The target is the bacterial [ribosomal protein bS18]-alanine N-acetyltransferase.

Target sequence (residues cited without a prefix): MDKLVIRDMGEEDILEVVNIEQVSFSTPWSEQSFLRELYRKYSIMKVAVFRDKIIGYICADYKFHEACILNLAVHPDYRRRGVATILMNNVINELKNRGCVFLYLKVRFSNTGAKEFYKRFGFKTESIRKKYYSNPDEDALVMMGRL

Starting antibody Fv (heavy chain H: and light chain L:, each numbered sequentially): VH: EVQLQQSGAELVKPGASVKLSCTASGFTFTLSIIHWVKQRPEQGLEWIGRILIQLGSIKYDPKFQGKATITADTSSNTAYLQLSSLTSEDTAVYYCARLSHSYYWGQGTTLTVSS VL: DIVLTQSQKFMSTSVGDRVSVTCKASQNVRSRLAWYQQKPGQSPKALIYSASIRHSGVPDRFTGSGSGTDFTLTISNVQSEDLAEYFCQQSRSLPLTFGGGTKLEIK

In silico complex, binder last:
């Protein structure tokens, strides 16, 4: 059985990443947003690779002892196979090694699957951001986990 | 099979310009990134710049700003490196290279600048 | 710019030996480090990417290790065809930069 590889994202991955992004979110990041984030000093950008294909990615940033998951997606054909968990654990371990203590994220209020996923990592609801998302307009649930 | 075929050796005089080519096959050129690298025996490998073909986005090492011009022609799957105002310091082997799914280097083009 | 230092310019070894080529980055490059082999009169060939992932077709005797600032290319069971110069390269930040190279000589 071929193994899954987690590695740093590079410029060469961006088009595949954008393709997954566009089918995963109603307000997807642009190619330029991924390129900009790729070179930010305090960002962590990872891809999951299976049989030479990008099947998922995770984007985070950090400042001092705090960090934020900015983006996480898995290719539709590879969902519910633990890929998101592997990506999360990889980034969490790196953030711990950098001295981060708190990890934040936002999800659409209606996204029950994502809420249950993050609860398994010990994330708890912290606040609500009114009308944070668009297309359609929707509140964001802000969740926080202790590393 | 992936290939990057570079143009042949060049012997040119100081002050001239030269345009080196790199023709791609075995992969989708428009979805790739082409890098250019200079090699001299005592100075090693120096990155000149790269072009993201689909976006048309070009970046240069500041040391080559004004010296090098990177372009591409998608109809011929060819990337180009133009070097201007040649001096003896431009005598080198020039490589095109790809970093996508695997790292591939062209065979190199030897440029000799001699008076 | 991120400077990559290969402290040994020359290394001499024998067939069957184990040799390690080192590369130190001036800044944290995460795992964005590659290793290349260049034989006399040839273009560079990729050995390792992402610090430790072997390129397709590269013999198992080549292994990459390290992350952050300290990286090693290890060649076990050195063969006569391993006579070459070895370069590291980082892709964490533009401009991309290369190590000065390590020439491996086989006795």
């Amino acid at each position: 059985m071929d193994k899954l590889v987690i590695r740093d994202m590079g410029e060469e991955d961006i088009l595949e990443v954008v393709n997954i992004e566009q089918v995963s979110f109603s307000t997807p990041w642009s190619e330029q947003s991924f390129l900009r984030e790729l070179y930010r000093k305090y960002s962590i950008m990872k891809v999951a690779v299976f049989r030479d294909k990008i099947i998922g990615y995770i984007c985070a940033d950090y400042k001092f002892h705090e960090a934020c998951i900015l983006n996480l997606a898995v290719h539709p054909d590879y969902r519910r196979r633990g890929v998101a968990t592997i990506l999360m654990n990889n980034v969490i371990n790196e953030l711990k090694n950098r001295g981060c203590v708190f990890l934040y994220l936002k999800v659409r209020f209606s996204n029950t699957g994502a809420k249950e996923f993050y609860k398994r990592f010990g994330f708890k609801t912290e606040s609500i951001r009114k009308k944070y998302y668009s297309n359609p307009d929707e509140d964001a649930l802000v969740m926080m986990g202790r590393l | 099979e992936v290939q990057l075929q570079q143009s042949g050796a060049e012997l040119v005089k100081p002050g001239a310009s030269v345009k080196l080519s790199c023709t791609a096959s075995g992969f989708t050129f428009t979805l790739s990134i082409i890098h250019w690298v200079k090699q001299r025996p005592e100075q090693g490998l120096e990155w000149i710049g790269r072009i993201l073909i689909q976006l048309g986005s070009i970046k240069y090492d500041p040391k080559f700003q004004g010296k090098a011009t990177i372009t591409a022609d998608t109809s011929s799957n060819t990337a180009y490196l133009q070097l201007s105002s040649l001096t003896s310091e431009d005598t080198a082997v020039y490589y095109c290279a790809r970093l996508s799914h695997s790292y591939y280097w062209g065979q190199g083009t030897t440029l000799t600048v001699s008076s | 710019d991120i400077v990559l230092t290969q402290s040994q310019k020359f290394m001499s070894t024998s067939v069957g030996d184990r040799v390690s080529v080192t590369c130190k980055a001036s800044q944290n490059v995460r795992s964005r480090l590659a290793w290349y082999q260049q034989k006399p009169g040839q273009s560079p060939k990729a050995l390792i990417y992402s610090a430790s992932i072997r390129h397709s077709g590269v013999p198992d005797r080549f292994t990459g290790s390290g992350s952050g600032t300290d990286f090693t290319l290890t060649i076990s069971n050195v063969q006569s065809e391993d006579l070459a110069e070895y370069f590291c390269q980082q892709s964490r930040s533009l401009p991309l930069t290369f190590g000065g190279g390590t020439k491996l000589e086989i006795k």

All structures and binding effects described here are computed, not measured.

The first candidate combines H:R50->K, H:S100->T and L:L94->F. H:R50 forms a salt bridge with the target's E11, H:S100 rests against E12, and L:L94 lies on Y39. Predicted binding is greatly reduced. The candidate cannot be placed reliably on the target, so its contacts are unknown. Lysine keeps the charge but may fail to reproduce the reach and hydrogen bonding of arginine.

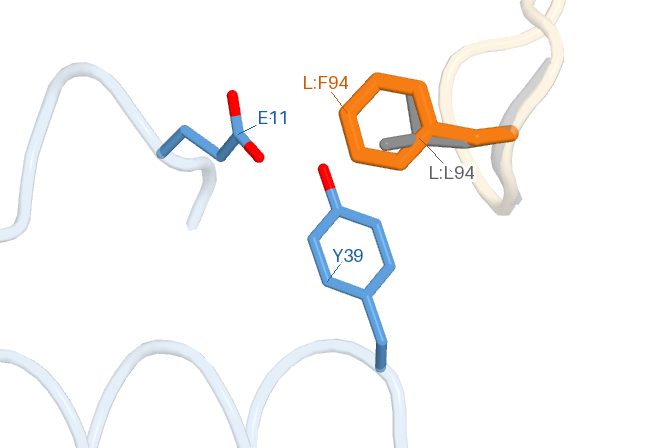
L:L94->F near E11 and Y39, overlaid on the earlier pose, with the old side chain gray, the new one orange and target residues blue. In every panel, a dashed line is a polar contact in that particular model; the text goes by what most predictions agree on, which may be fewer bonds.

Again from the starting design, H:R50->H, L:R32->M and L:S93->T alter the E11 salt bridge, a contact with D8 and a glancing contact with Y39. This candidate scores far below the start and also has no dependable pose. Removing two arginines beside acidic residues plausibly costs electrostatic attraction.

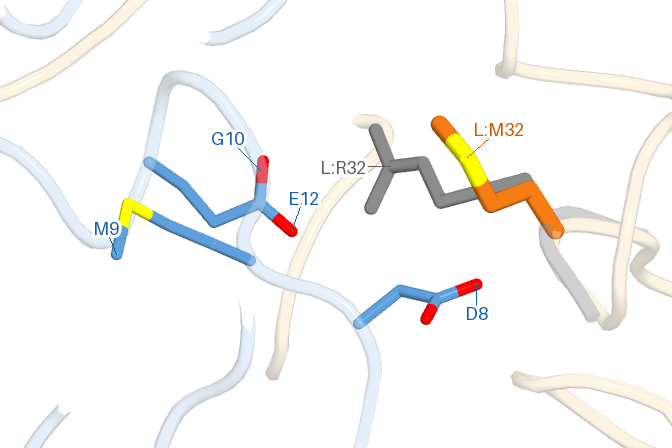
L:R32->M, overlaid on the earlier pose, with D8, M9, G10 and E12.

H:L52->I reshapes a side chain lying against L35, while L:L96->H replaces one with no lasting target contact. The result is expected to be a stronger binder, and both mutations are carried forward. H:I52 keeps the L35 contact, L:H96 just reaches Y39, and H:L99 now settles against E12. A closer overall fit may be responsible, though neither mutation is tested alone.

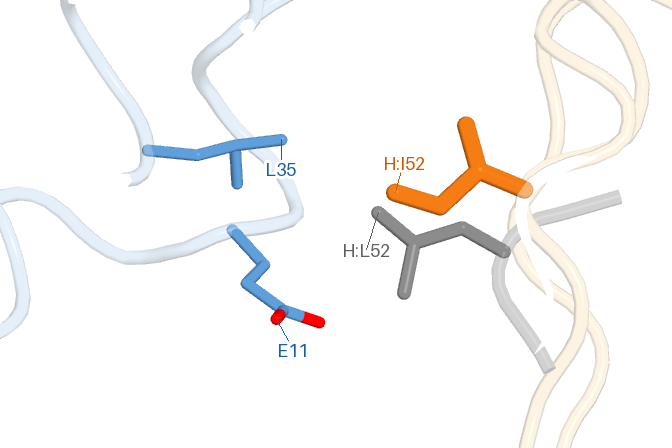
H:L52->I with E11 and L35.

The next candidate carries L:S31->N, L:R92->K and L:L94->Y. The backbone of L:S31 hydrogen-bonds to D8, L:R92 now bonds to the backbone of L38 and R40, and L:L94 contacts Y39. It underperforms badly in silico. L:N31 keeps its bond and L:Y94 adds one to E11, but L:K92 only grazes the target. L:R30 also trades its backbone bonds to K41 and S43 for a salt bridge with D8. Losing the grip on this target loop probably outweighs the new contacts.

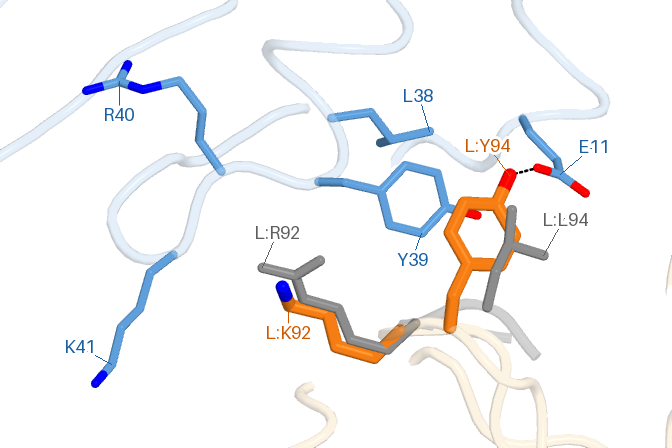
L:R92->K and L:L94->Y with E11 and L38 through K41.

H:L31->K, H:S57->D and L:Y49->N are tried together. H:L31 lies against L15, H:S57 has no regular partner, and the framework residue L:Y49 brushes R7. Predicted binding is improved, making this the best design so far. H:D57 gains a hydrogen bond to Q32, whose amide is a good donor for a carboxylate. That bond is a plausible source of the gain, since H:K31 touches L15 only lightly and L:N49 makes no consistent contact.

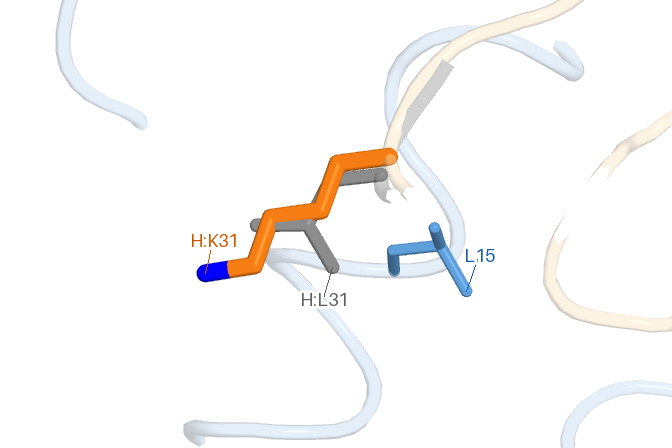
H:L31->K beside L15.

With H:I33->H, H:D57->H and L:R92->T, the contacts at stake are packing against E11 and E12, the Q32 bond, and the backbone bonds to L38 and R40. A much weaker binder is expected. H:H33 hydrogen-bonds to E11 but leaves E12, H:H57 merely skims L35, and L:T92 makes neither backbone bond. Threonine is probably too short to stand in for arginine, and the lost Q32 bond may add to the cost.

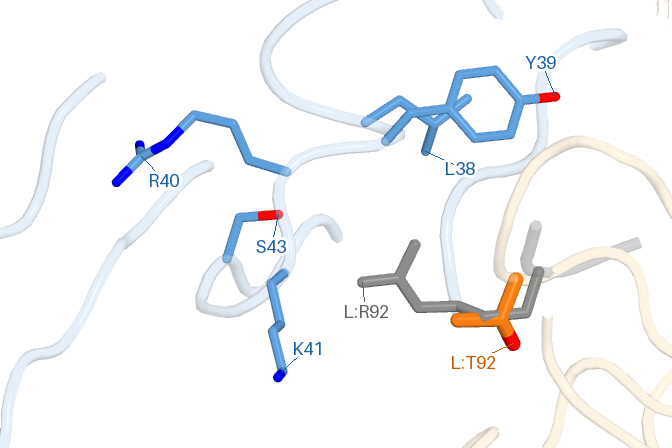
L:R92->T with L38 through K41 and S43.

Another candidate joins H:D57->T, L:R32->Y, L:R92->L and L:H96->Y. In the best design so far, H:D57 bonds to Q32, L:R92 to the target backbone and L:H96 to Y39. L:R32 lies on D8, close to the like-charged R7, and forms a salt bridge with E12. Predicted binding falls sharply. No trustworthy pose emerges, but replacing four polar partners at once likely removes too much of what orients the antibody.

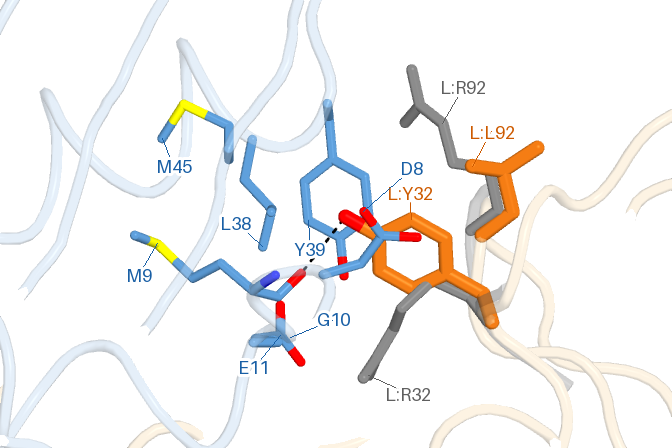
L:R32->Y and L:R92->L with D8 through E11, L38 and Y39.

H:I52->P and H:D57->E change the partners of L35 and Q32. The pair scores below the best design so far. Proline loses steady contact with the target, and glutamate approaches Q32 without bonding to it. Negative charge alone thus seems insufficient for that bond, perhaps because the extra methylene misplaces the carboxylate.

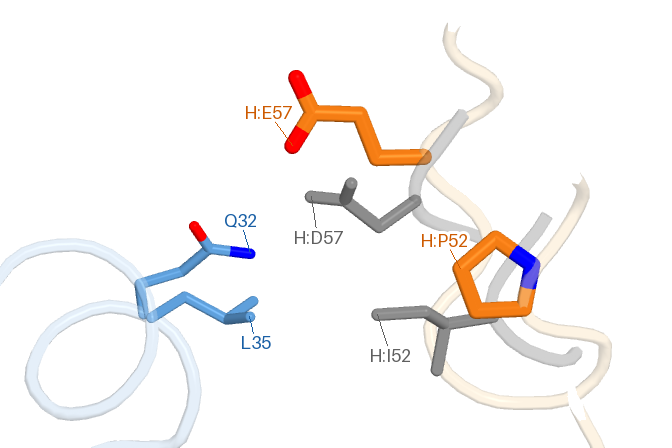
H:D57->E and H:I52->P with Q32 and L35.

Next, H:L99->M and H:S100->A replace two residues in light contact with E12, and L:R32->K replaces its salt-bridge partner. Predicted binding is reduced. Lysine keeps the bridge and H:M99 fits against E12, so the local contacts do not explain the decline. The cause may lie elsewhere: L:H96 loses its bond to Y39, and L:R30 loses its bond to K41 while gaining a salt bridge with E94.

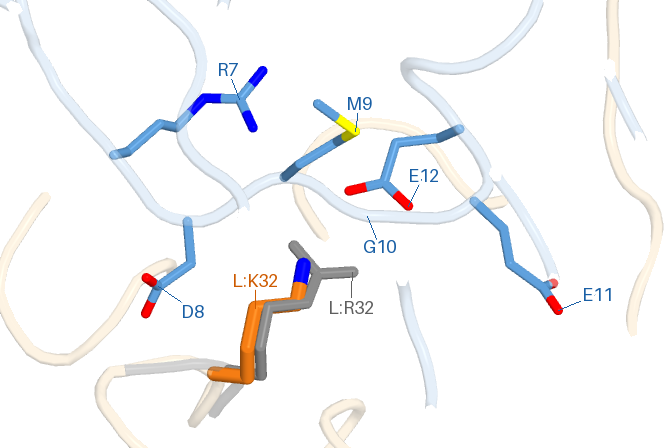
L:R32->K with R7 through E12.

H:R50->N and L:R32->S put neutral side chains in place of the arginines paired with E11 and E12. The candidate underperforms by a wide margin in silico. H:N50 still hydrogen-bonds to E11 and H:H35 picks up E12, but L:S32 scarcely reaches D8, and H:D57 comes close to the like-charged E11. Neutral hydrogen bonds appear to be poor substitutes for salt bridges on this acidic patch.

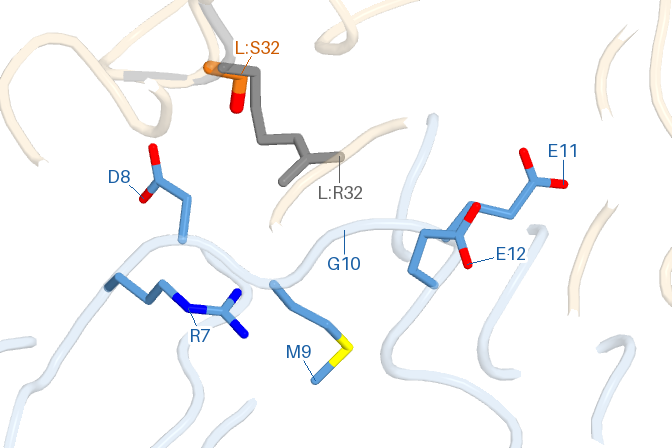
L:R32->S with R7 through E12.

The following candidate brings together H:Q54->Y, H:G56->N, L:R30->Q and L:I53->L. H:Q54 contacts L15, H:G56 has no stable partner, and L:I53 grazes V5 and R7. L:R30 bonds to the backbone of K41 and S43 but sits near R98. This combination outperforms the best design so far in silico, and all four mutations are kept. H:Y54 lies on L15, L:L53 fits more closely against V5 and R7, and H:N56 stays out of contact. L:Q30 retains the S43 bond, while L:R92 takes up K41. Better packing and less repulsion may both contribute, since the positive charge near R98 is gone and L:R32 no longer crowds R7.

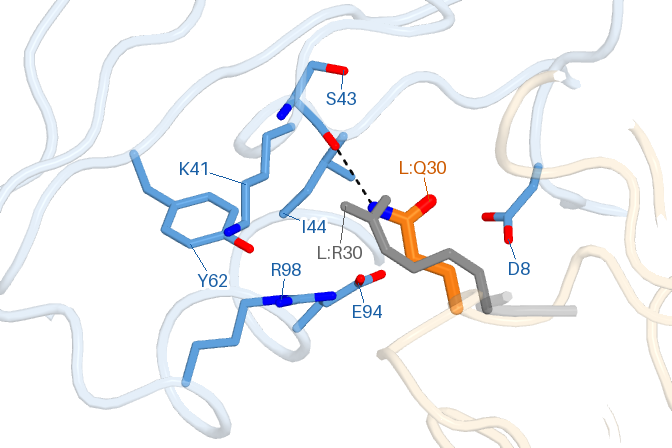
L:R30->Q with D8, K41, S43, E94 and R98.

H:I52->M, H:D57->N, H:S100->G and H:S102->R follow. The first three original residues contact L35, bond to Q32 and brush E12, respectively, while H:S102 has no persistent contact. Predicted binding is essentially unchanged, and the mutations are not adopted. Methionine preserves the L35 packing, and H:N57 loses the Q32 bond. New backbone bonds, from H:R102 to D52 and from L:R32 to L38, may offset that loss and the loosening of H:L99 from E12.

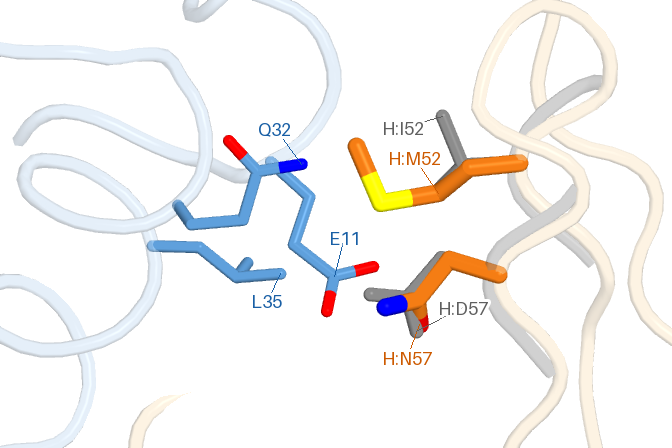
H:I52->M and H:D57->N with E11, Q32 and L35.

H:Y54->F removes a hydroxyl from the ring on L15, and H:S100->K lengthens a residue at the edge of E12. This is expected to be a weaker binder. Phenylalanine still covers L15, but lysine forms no salt bridge with either E12 or D52. The backbone of H:H101 gains a bond to E12, whereas L:H96 loses its bond to Y39, which may account for part of the decline.

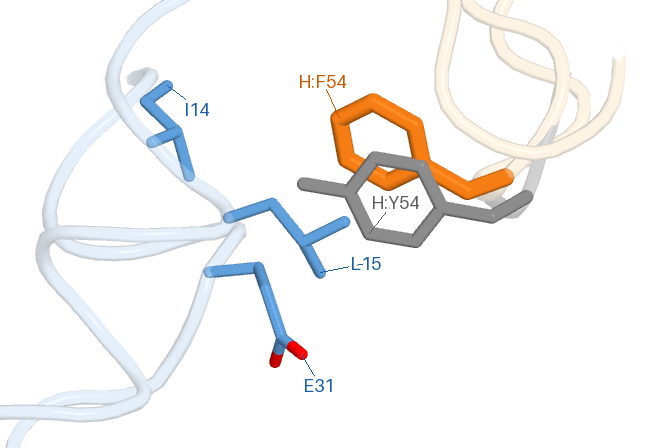
H:Y54->F with I14, L15 and E31.

A further candidate makes H:I52->V, L:S31->T, L:S93->L and L:L94->M. H:I52 meets L35, L:S31 bonds to D8, and the other two touch Y39, L:S93 only faintly. It scores below the best design so far. L:T31 adds a bond to D8 and both L:L93 and L:M94 lie against Y39, yet H:V52 loses L35. The shorter reach of valine is a likely cause.

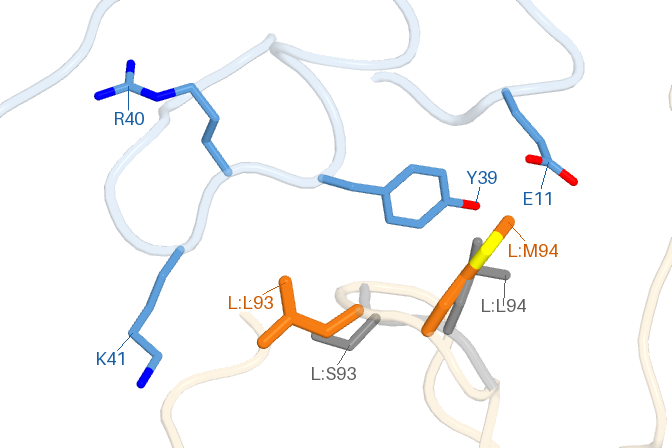
L:L94->M and L:S93->L with E11, Y39, R40 and K41.

H:Y54->Q restores the original partner of L15, alongside L:S50->V, L:S91->M and L:S93->A. The first of these serines skims R7, and the others skim Y39. The set underperforms in silico. H:Q54 still contacts L15, L:V50 sits more firmly on R7, and the Y39 contacts remain marginal, leaving no clear explanation. Glutamine may offer L15 less nonpolar surface than a ring does.

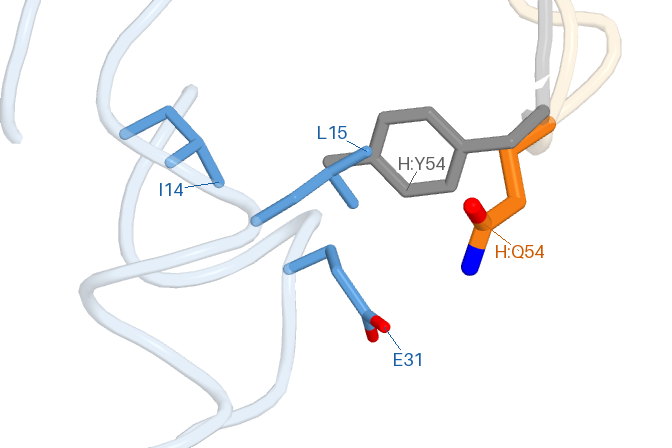
H:Y54->Q with I14, L15 and E31.

H:I52->V is now paired with L:L53->Q, changing the residue on L35 and the one on V5 and R7. Predicted binding is reduced. Neither new side chain stays in contact with the target, although L:R92 gains a bond to S43. The loss of two packing contacts is the simplest interpretation.

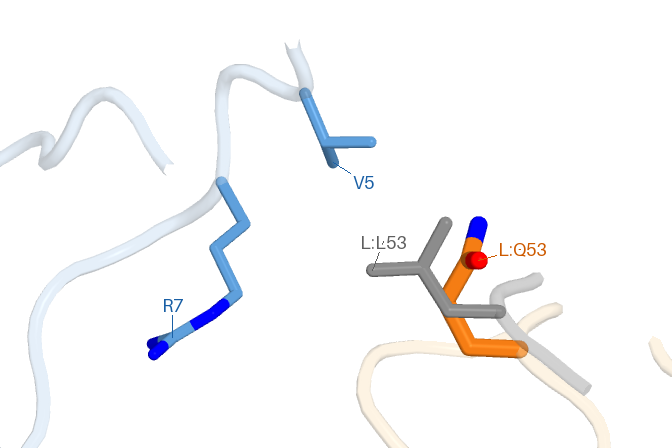
L:L53->Q with V5 and R7.

H:H101->N replaces a residue loosely touching R7, E12 and D52, and L:V29->K replaces one without a steady contact. The candidate is expected to bind more weakly. H:N101 grazes only E12, while L:K29 approaches the positive K41 and R98. The bonds from L:Q30 to S43, L:S31 to D8 and L:H96 to Y39 all disappear, suggesting that lysine disturbs a light-chain loop that valine helps to support.

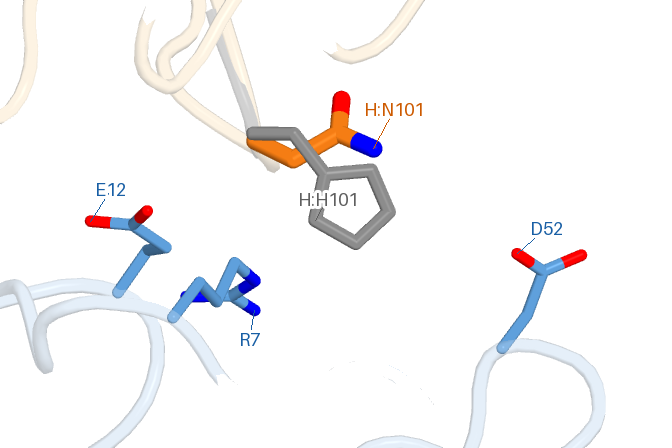
H:H101->N with R7, E12 and D52.

The best design overall carries H:L31->K, H:L52->I, H:Q54->Y, H:G56->N, H:S57->D, L:R30->Q, L:Y49->N, L:I53->L and L:L96->H. It is expected to be a much stronger binder than the starting antibody, and its interface is modelled with confidence.

Final sequences: VH: EVQLQQSGAELVKPGASVKLSCTASGFTFTKSIIHWVKQRPEQGLEWIGRIIIYLNDIKYDPKFQGKATITADTSSNTAYLQLSSLTSEDTAVYYCARLSHSYYWGQGTTLTVSS VL: DIVLTQSQKFMSTSVGDRVSVTCKASQNVQSRLAWYQQKPGQSPKALINSASLRHSGVPDRFTGSGSGTDFTLTISNVQSEDLAEYFCQQSRSLPHTFGGGTKLEIK

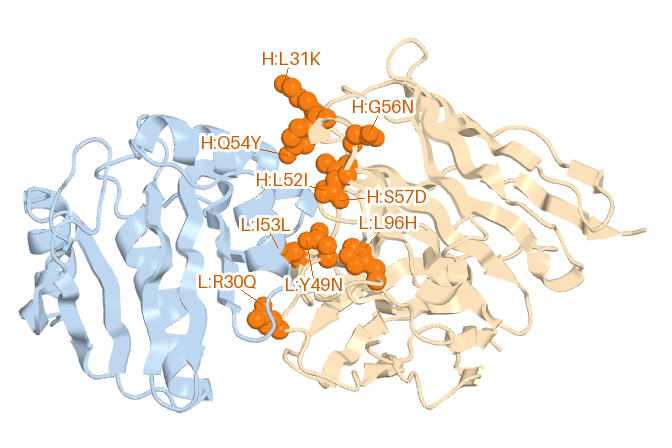
The final complex, with the target pale blue, the binder pale orange and side chains that differ from the start as orange spheres.

Against this target, the predictions favor positive charge facing the acidic helix residues, with H:R50 on E11 and L:R32 on E12, supported by packing from H:I33 and H:L99. They also favor hydrogen-bond donors for the exposed backbone from L38 to S43: a long arginine at L:92 and a neutral glutamine at L:30, near R98. Every candidate replacing H:R50 or L:R92 scores far lower, although each carries other mutations too.

Around these anchors, the favored designs place a nonpolar side chain long enough to reach L35 at H:52, tyrosine at H:54 on L15, leucine at L:53 on V5 and R7, and leucine at L:94 on Y39. Hydrogen bonds join H:D57 to Q32, L:H96 to Y39 and the backbone of L:S31 to D8. The predictions argue against neutralizing the salt bridges, using valine or proline at H:52, adding positive charge beside K41 and R98, and gaining a new contact at the expense of the established backbone bonds.